The target was the MIP18 family-like domain-containing protein.

Target sequence: MTKRQVEAVLRGVMDPELGVNIVDLGLIYKIEINEQETMSKVRIVMTLTTPGCPLGGWFVDKVTEAVAEGLKLDKSQVTVEISFDPPWNQELMSEEAKAQLGF

Starting nanobody, numbered sequentially rather than by an antibody scheme: QVQLVESGGGSVQAGGSLRLSCAASGNPARLFSMGWFRQGPGKEREGVASIIRSDGSTYYTDSVKGRFTISQDNAKNTIYLQMNSLKPEDTAMYFCAGEIFEGELSVNPDEFSYWGRGTQVTVSS

The two are predicted to dock like this:
């Protein structure tokens, strides 16, 4: 599997409040793939637009499910971590997301 | 989208030097890393050098170590490739590439999502 395949799956995950996918919002910081003979593992590092957002756990679950289902992996092969280093800011959004949200 | 535009290509005699530039625009704040790739006649595209924009750490493929230097000017959202001691085998179309996701230093083209159109470098003997 490739980083581009993981990215494509993540582009299907929408922020439920903003209606924009989490890659275009700039929420995905890292996609790490460790391929092993018996098992491949995927590690996603992502952030939230607000550090106190109550949806953090929801995002972890949704990203885990989307990546596992989209790449035919067991959930145990997918790790999702929330990070605020660096903090998110609106400059991380794609031009498409900025246009959709009225920036 | 992030857009990458190379410049500085041209013709030079063996032993000469050239400096390539790549200006990033669109939304360059999203770029984590940038790099240079090249494709010679009848060859596959290969990595040359890469740089992580936040800390300036660099990687070079063995065939260019000691001759080529990648550098950056983050205020201008530009990277450079100083190419010294050029050889005929360095003749290629040179491409700038960029990636928004954090990762390790790499010259694997699959690690880069954004690409320029390229600039031709021709080294005559």
């Amino acid at each position: 599997m490739t980083k581009r395949q993981v990215e494509a799956v993540l582009r299907g995950v929408m922020d439920p409040e903003l209606g924009v996918n989490i890659v275009d919002l700039g929420l995905i910081y890292k996609i790490e793939i460790n391929e092993q003979e018996t098992m491949s593992k995927v590690r996603i590092v992502m952030t939230l637009t607000t550090p106190g957002c109550p949806l953090g756990g929801w995002f972890v679950d949704k990203v885990t499910e989307a990546v596992a289902e989209g790449l035919k992996l067991d959930k145990s092969q997918v790790t999702v971590e929330i990070s605020f280093d660096p903090p998110w800011n609106q400059e991380l959004m794609s031009e498409e997301a900025k246009a959709q949200l009225g920036f | 989208q992030v857009q990458l535009v190379e410049s500085g290509g041209g013709s030079v005699q063996a032993g000469g030097s050239l400096r390539l530039s790549c200006a990033a625009s669109g939304n360059p704040a999203r770029l984590f890393s940038m790099g240079w790739f090249r494709q010679g006649p009848g060859k596959e595209r290969e990595g040359v050098a890469s740089i992580i924009r936040s800390d300036g750490s660099t990687y070079y493929t063995d065939s260019v170590k000691g001759r080529f230097t990648i550098s950056q000017d983050n205020a201008k959202n530009t990277i450079y490739l100083q190419m010294n001691s050029l050889k005929p085998e360095d003749t290629a179309m040179y491409f700038c590439a960029g990636e928004i996701f954090e990762g390790e230093l790499s010259v694997n083209p699959d690690e880069f999502s954004y690409w320029g159109r390229g600039t031709q470098v021709t080294v005559s003997s």

All structures and binding effects here were computed predictions, not measurements.

The first variant was G26Y/F101L. The binder's Gly26, in CDR1, had grazed target Glu95, while Phe101, in CDR3, had rested against target Glu7, Ile28 and Ile31. The pair was predicted to weaken binding greatly relative to the start. No reliable pose emerged, perhaps because leucine could not cover the isoleucines as a flat ring did.

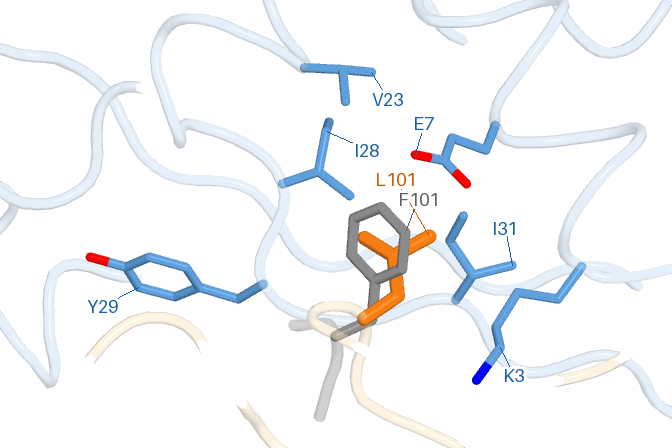
F101L near target Glu7, Ile28 and Ile31, with the old side chain gray, the new one orange and target residues blue. In every panel, a dashed line is a polar contact in that particular model; the text goes by what most predictions agree on, which may be fewer bonds.

F101N/S113K replaced the same ring along with binder Ser113, which had lightly touched target Arg4 and Glu7. With these included, the binder was expected to fall far short of the start. It could not be placed reliably. Polar asparagine plausibly suited the isoleucines poorly, and lysine may have repelled Arg4.

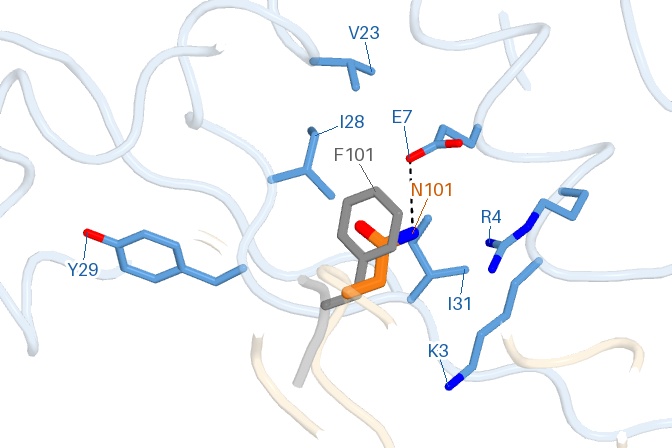
F101N near target Glu7, Ile28 and Ile31.

R30T/E102R altered both loops. Binder Arg30 had hydrogen-bonded to the backbone of target Val23 and Leu92 and leaned on Leu92 and Ser94. Binder Glu102 had paired backbones with target Tyr29 and contacted Tyr29 and Lys30. Predicted affinity was higher, making this variant the current lead. In a shifted pose, Thr30 only brushed the target, while Arg102 kept the backbone bond and lay against Tyr29 and Pro86. Binder Asn27 traded its hydrogen bond to target Met93 for bonds to Glu96 and the Glu95 backbone. That rearrangement may have helped, but neither replacement was tested alone.

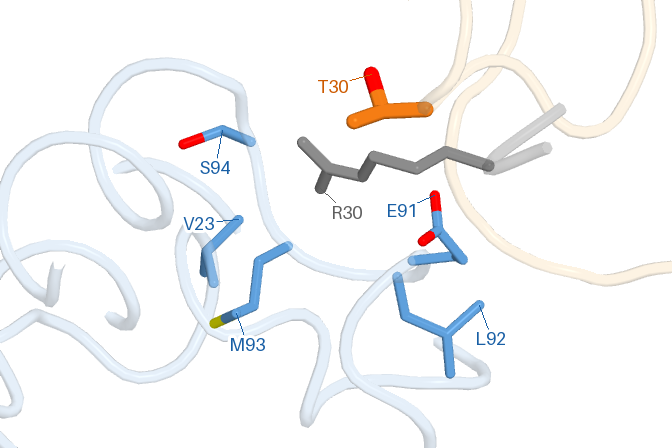
R30T near target Val23, Leu92 and Ser94.

T30H/F101I changed the new Thr30, which had skimmed target Leu92, Met93 and Ser94, and the ring covering the target isoleucines. Modelled binding was far weaker than the current lead's. With no dependable pose, the cause was uncertain, though hydrophobicity alone may not have sufficed at position 101.

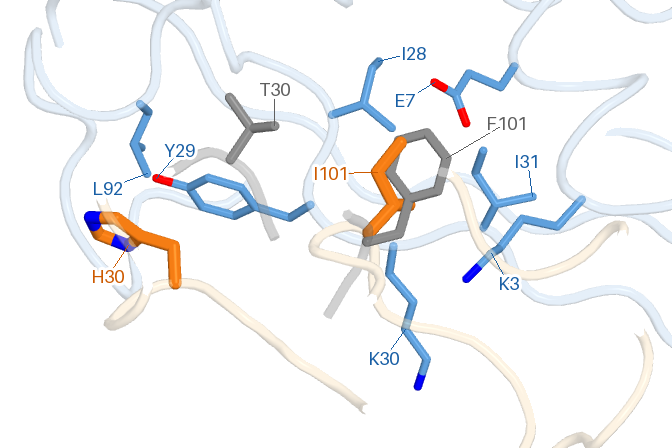
T30H/F101I near target Ile28, Ile31 and Leu92.

T30R/I100P restored arginine at the lightly engaged position 30 and replaced binder Ile100, which had grazed target Glu7, Arg11 and Val23. The prediction was that this weakened binding. Arg30 contacted target Leu92 and Ser94 but sat near Arg11, and Pro100 made no steady contact. The pose moved, giving binder Glu99 salt bridges to target Lys3 and Arg4 but breaking the bond from binder Tyr114 to target Glu7. Charge repulsion or a proline-constrained loop could have been responsible.

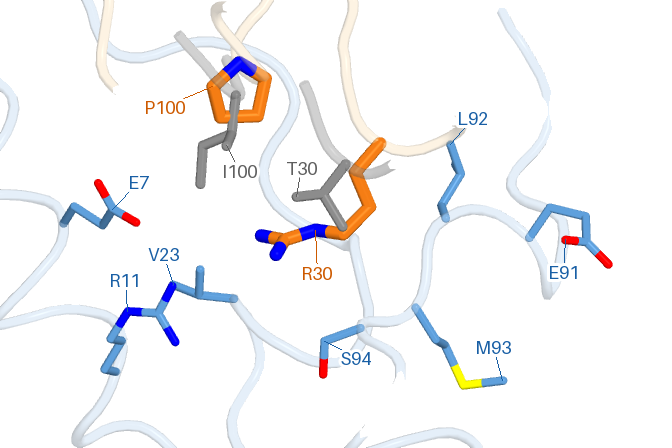
T30R/I100P near target Arg11, Leu92 and Ser94.

T30Y/F101P replaced the threonine beside target Leu92 and the ring on target Ile28 and Ile31. Carrying both, the binder was expected to trail the current lead badly. No convincing complex formed; proline probably sacrificed ring packing while also restricting the backbone.

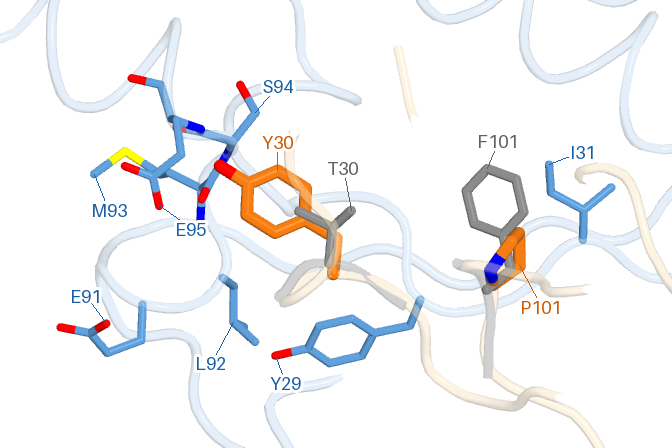
T30Y/F101P laid onto the earlier design's pose, near target Ile31 and Leu92.

In N27Q/S113T, binder Asn27 had contacted target Ser94 and bonded to Glu95 and Glu96, while binder Ser113 had held target Arg4 through packing and a backbone hydrogen bond. Computed affinity was much lower. Thr113 preserved those contacts, but Gln27 bonded instead to the backbone of target Val23 and Leu92, suggesting that the longer amide fitted the original site poorly.

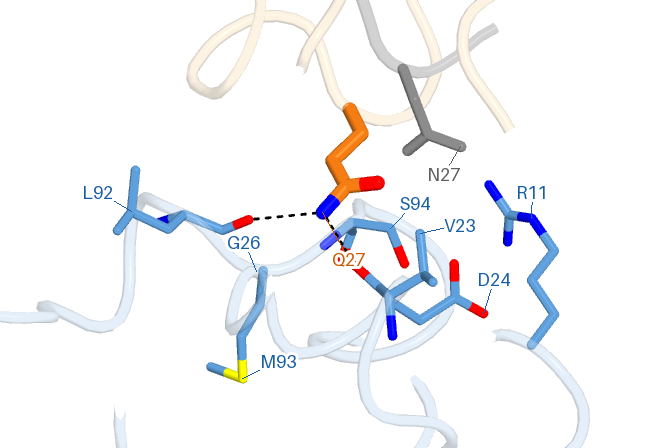
N27Q near target Val23, Leu92 and Ser94.

E111T/S113D replaced binder Glu111, which had formed a salt bridge with target Lys3, and the serine against target Arg4. Binding afterward was predicted to be far weaker. No trustworthy pose remained, and losing the salt bridge was one plausible cause.

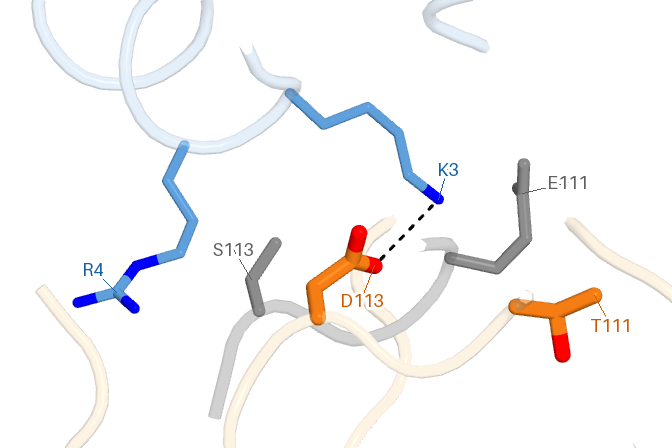
E111T/S113D near target Lys3 and Arg4.

D110N/Y114W changed binder Asp110, in slight contact with target Lys3, and Tyr114, hydrogen-bonded to target Glu7. The pair was predicted to weaken binding sharply. Asn110 still grazed Lys3, while Trp114 only skimmed target Glu7 and Arg11. The missing tyrosine hydroxyl likely mattered, although the lost negative charge could also have contributed.

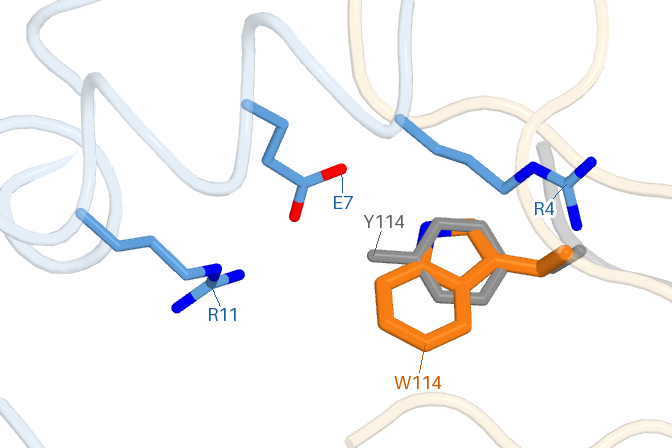
Y114W near target Arg4, Glu7 and Arg11.

F101V/R102S shortened the side chains lying on target Ile28 and Ile31 and on target Tyr29 and Pro86, respectively. With both present, the binder was expected to lag far behind the current lead. Its placement became uncertain, probably because too much packing surface had gone.

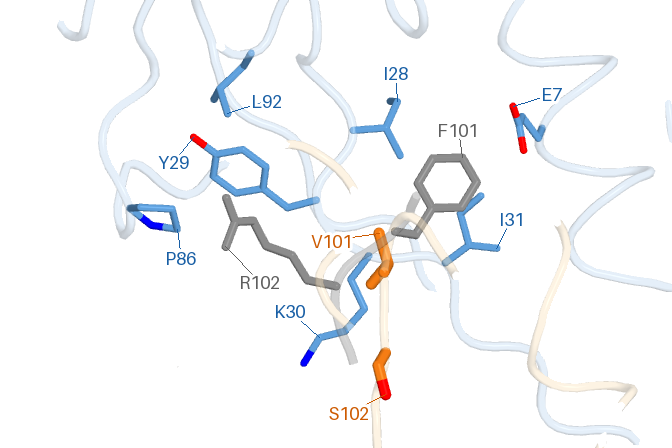
F101V/R102S near target Ile28, Tyr29, Ile31 and Pro86.

F101Y/S113D added a hydroxyl to the ring on the target isoleucines and replaced the serine on target Arg4. Predicted affinity was much lower. Tyr101 kept its packing and hydrogen-bonded to target Glu7, while Asp113 formed a salt bridge with Arg4 but approached the like-charged Glu7. The pose shifted, and binder Asn27 and Tyr114 lost their bonds to the target glutamates. The new contacts apparently did not repay those costs.

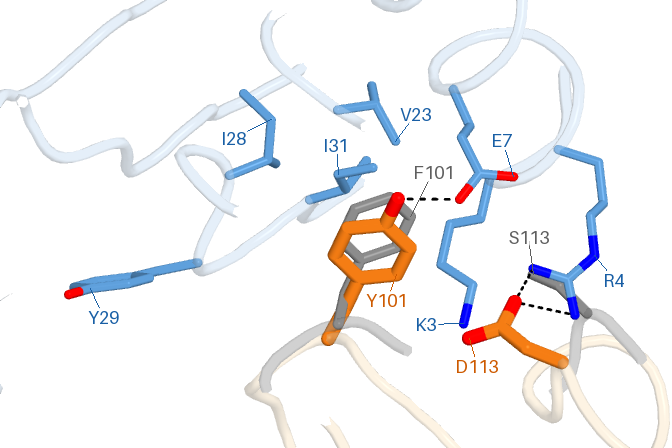
F101Y/S113D near target Arg4, Glu7, Ile28 and Ile31.

R102V/Y114W replaced the arginine on target Tyr29 and Pro86 and the tyrosine bonded to target Glu7. Modelled binding was far weaker. There was no reliable pose to interpret, though the result fitted the earlier suspicion about tryptophan at 114.

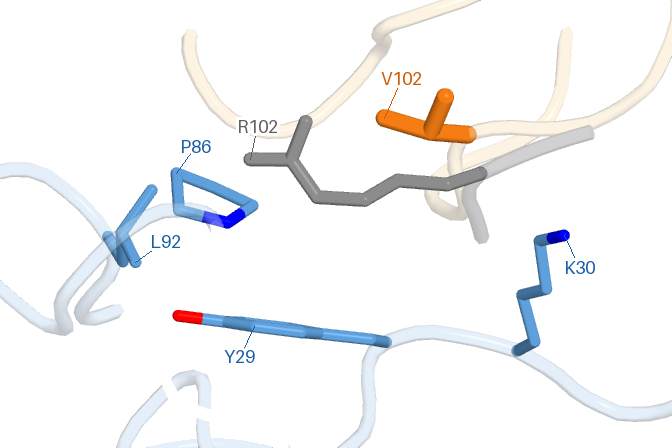
R102V laid onto the earlier design's pose, near target Tyr29 and Pro86.

A29S/S106T changed two binder residues that had lacked steady target contacts. The pair was predicted to strengthen binding, and the variant became the current lead. Ser29 hydrogen-bonded to target Glu95, Thr106 remained unengaged, and binder Asn27 now bonded to the backbone of target Glu96. The added hydroxyl may have helped secure CDR1, though its effect was not isolated.

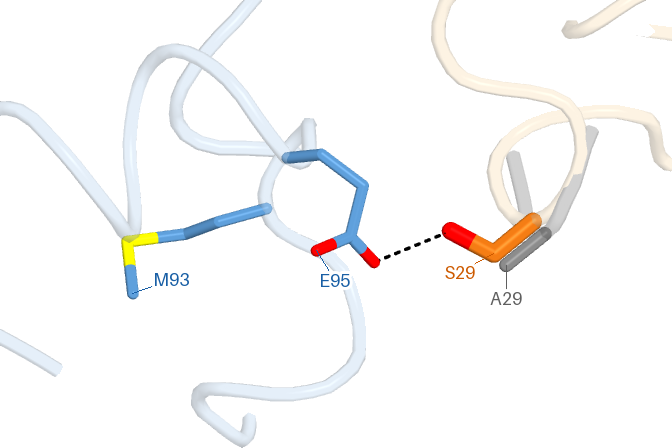
A29S near target Met93 and Glu95.

N27D/R102I replaced the asparagine bonded to the backbone of target Glu95 and Glu96 and the arginine on target Tyr29 and Pro86. With these included, the binder was expected to underperform the current lead by a wide margin. Asp27 kept a backbone bond but brought negative charge beside Glu95, and binder Ser29 lost its bond there. Ile102 still paired with Tyr29 but contacted target Lys30 instead of Pro86. Repulsion at position 27 seemed a likely contributor.

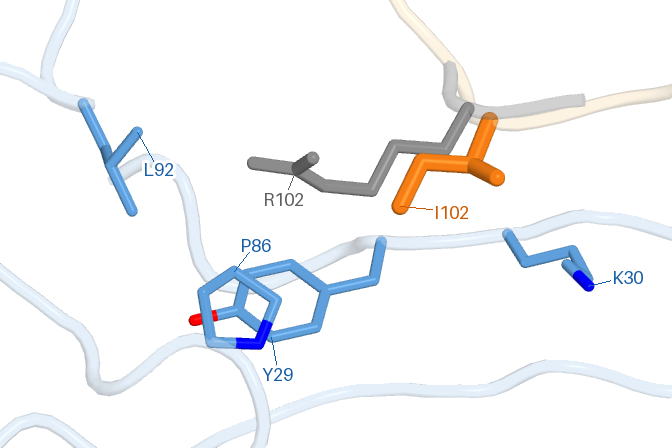
R102I near target Tyr29, Lys30 and Pro86.

T30R/R102P changed binder Thr30, by then resting on target Ser94, and Arg102, backbone-paired with target Tyr29. Computed affinity was far lower. No credible pose appeared. Proline lacks a backbone amide hydrogen, so it may have disrupted pairing with the target strand.

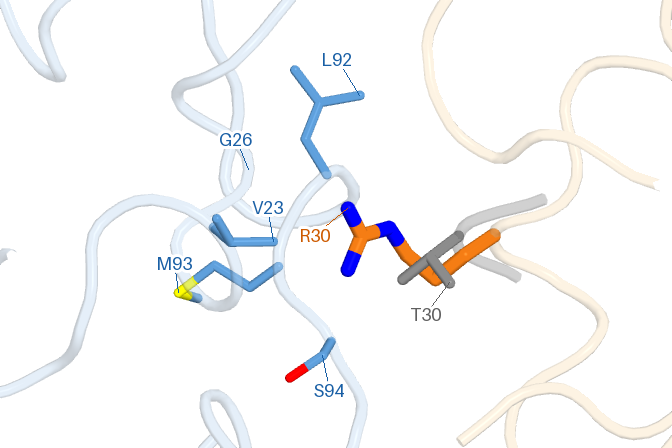
T30R near target Val23, Leu92 and Ser94.

N27R/T30V replaced the asparagine bonded to target Glu95 and Glu96 and the threonine on target Ser94. Binding afterward was predicted to be much weaker. Arg27 gained a salt bridge with Glu96 but lacked the backbone bonds, and Val30 made only glancing contact. A short amide's fit may have mattered more than complementary charge.

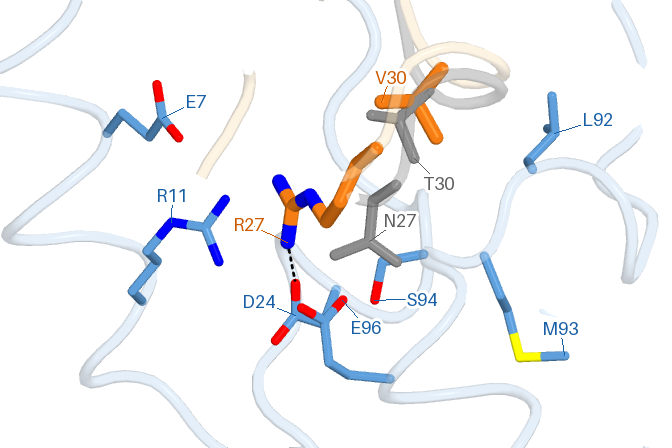
N27R/T30V near target Leu92, Ser94 and Glu96.

G26N/F32W changed two CDR1 residues with no steady hold on the target. The prediction was that this strengthened binding, and both were carried into the current lead. Neither new residue engaged the target steadily, and binder Ser29 lost its bond to target Glu95, so the contacts did not explain the gain.

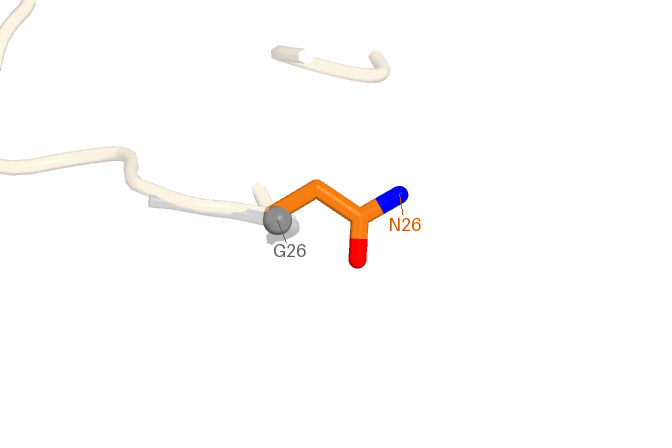
G26N, with no target residue close enough to draw.

E111D/Y114I shortened the acid paired with target Lys3 and replaced the tyrosine that had leaned on target Arg4 and bonded to Glu7. Carrying both, the binder was expected to fall far below the current lead. Asp111 kept the salt bridge, but Ile114 had no steady contact, and a shifted pose rearranged the CDR1 contacts. Losing the tyrosine seemed the likelier cause.

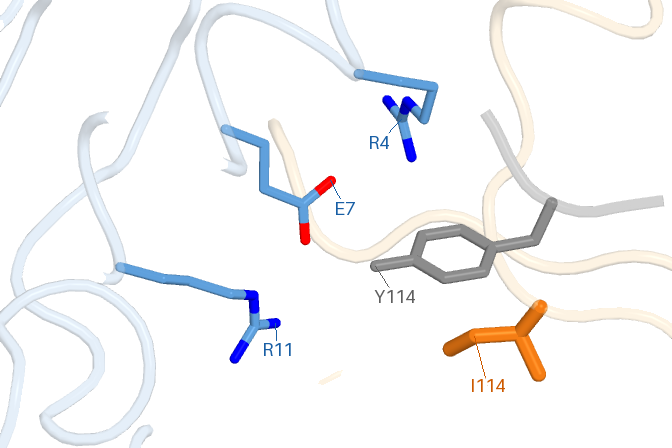
Y114I near target Arg4, Glu7 and Arg11.

F101E/Y114D put acids in place of the ring on the target isoleucines and the tyrosine on target Arg4 and Glu7. Predicted affinity was far lower. No dependable pose emerged, plausibly because aromatic packing was lost and both acids would have faced Glu7.

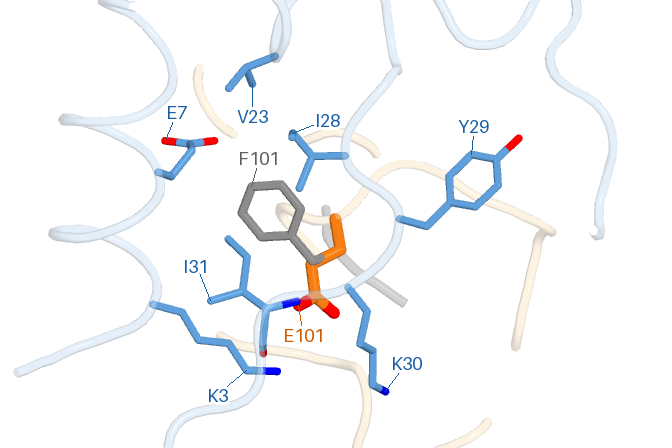
F101E near target Glu7, Ile28 and Ile31.

The best design carried G26N/A29S/R30T/F32W/E102R/S106T. It had a confidently modelled interface and was predicted to bind far better than the start.

Final sequence: QVQLVESGGGSVQAGGSLRLSCAASNNPSTLWSMGWFRQGPGKEREGVASIIRSDGSTYYTDSVKGRFTISQDNAKNTIYLQMNSLKPEDTAMYFCAGEIFRGELTVNPDEFSYWGRGTQVTVSS

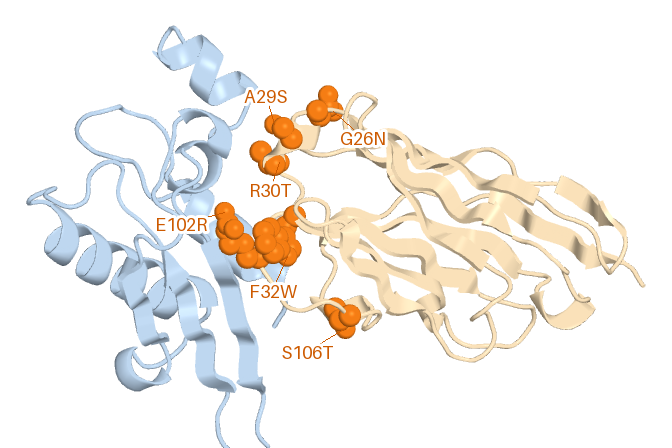
The whole final complex, with the target pale blue, the binder pale orange and side chains differing from the start as orange spheres.

In CDR3, the predictions favored phenylalanine at 101 against target Glu7, Ile28 and Ile31, and arginine at 102, pairing backbones with target Tyr29 and reaching Pro86. They also favored an acid at 111 for target Lys3, serine at 113 against target Arg4, and tyrosine at 114 bonding to target Glu7. In CDR1, they favored a short neutral amide, Asn27, for target Ser94, Glu95 and Glu96, and a small polar Thr30 on Ser94. The binder's framework Gln1 also rested on target Arg11.

The predictions argued against replacing binder Phe101 or Tyr114, lengthening or charging position 27, charging 113, or putting proline at 100 to 102. Because replacements always came in pairs, these preferences remained inferences. Overall, the favored variants preserved the aromatic contacts and the backbone pairing while mostly adjusting residues around them.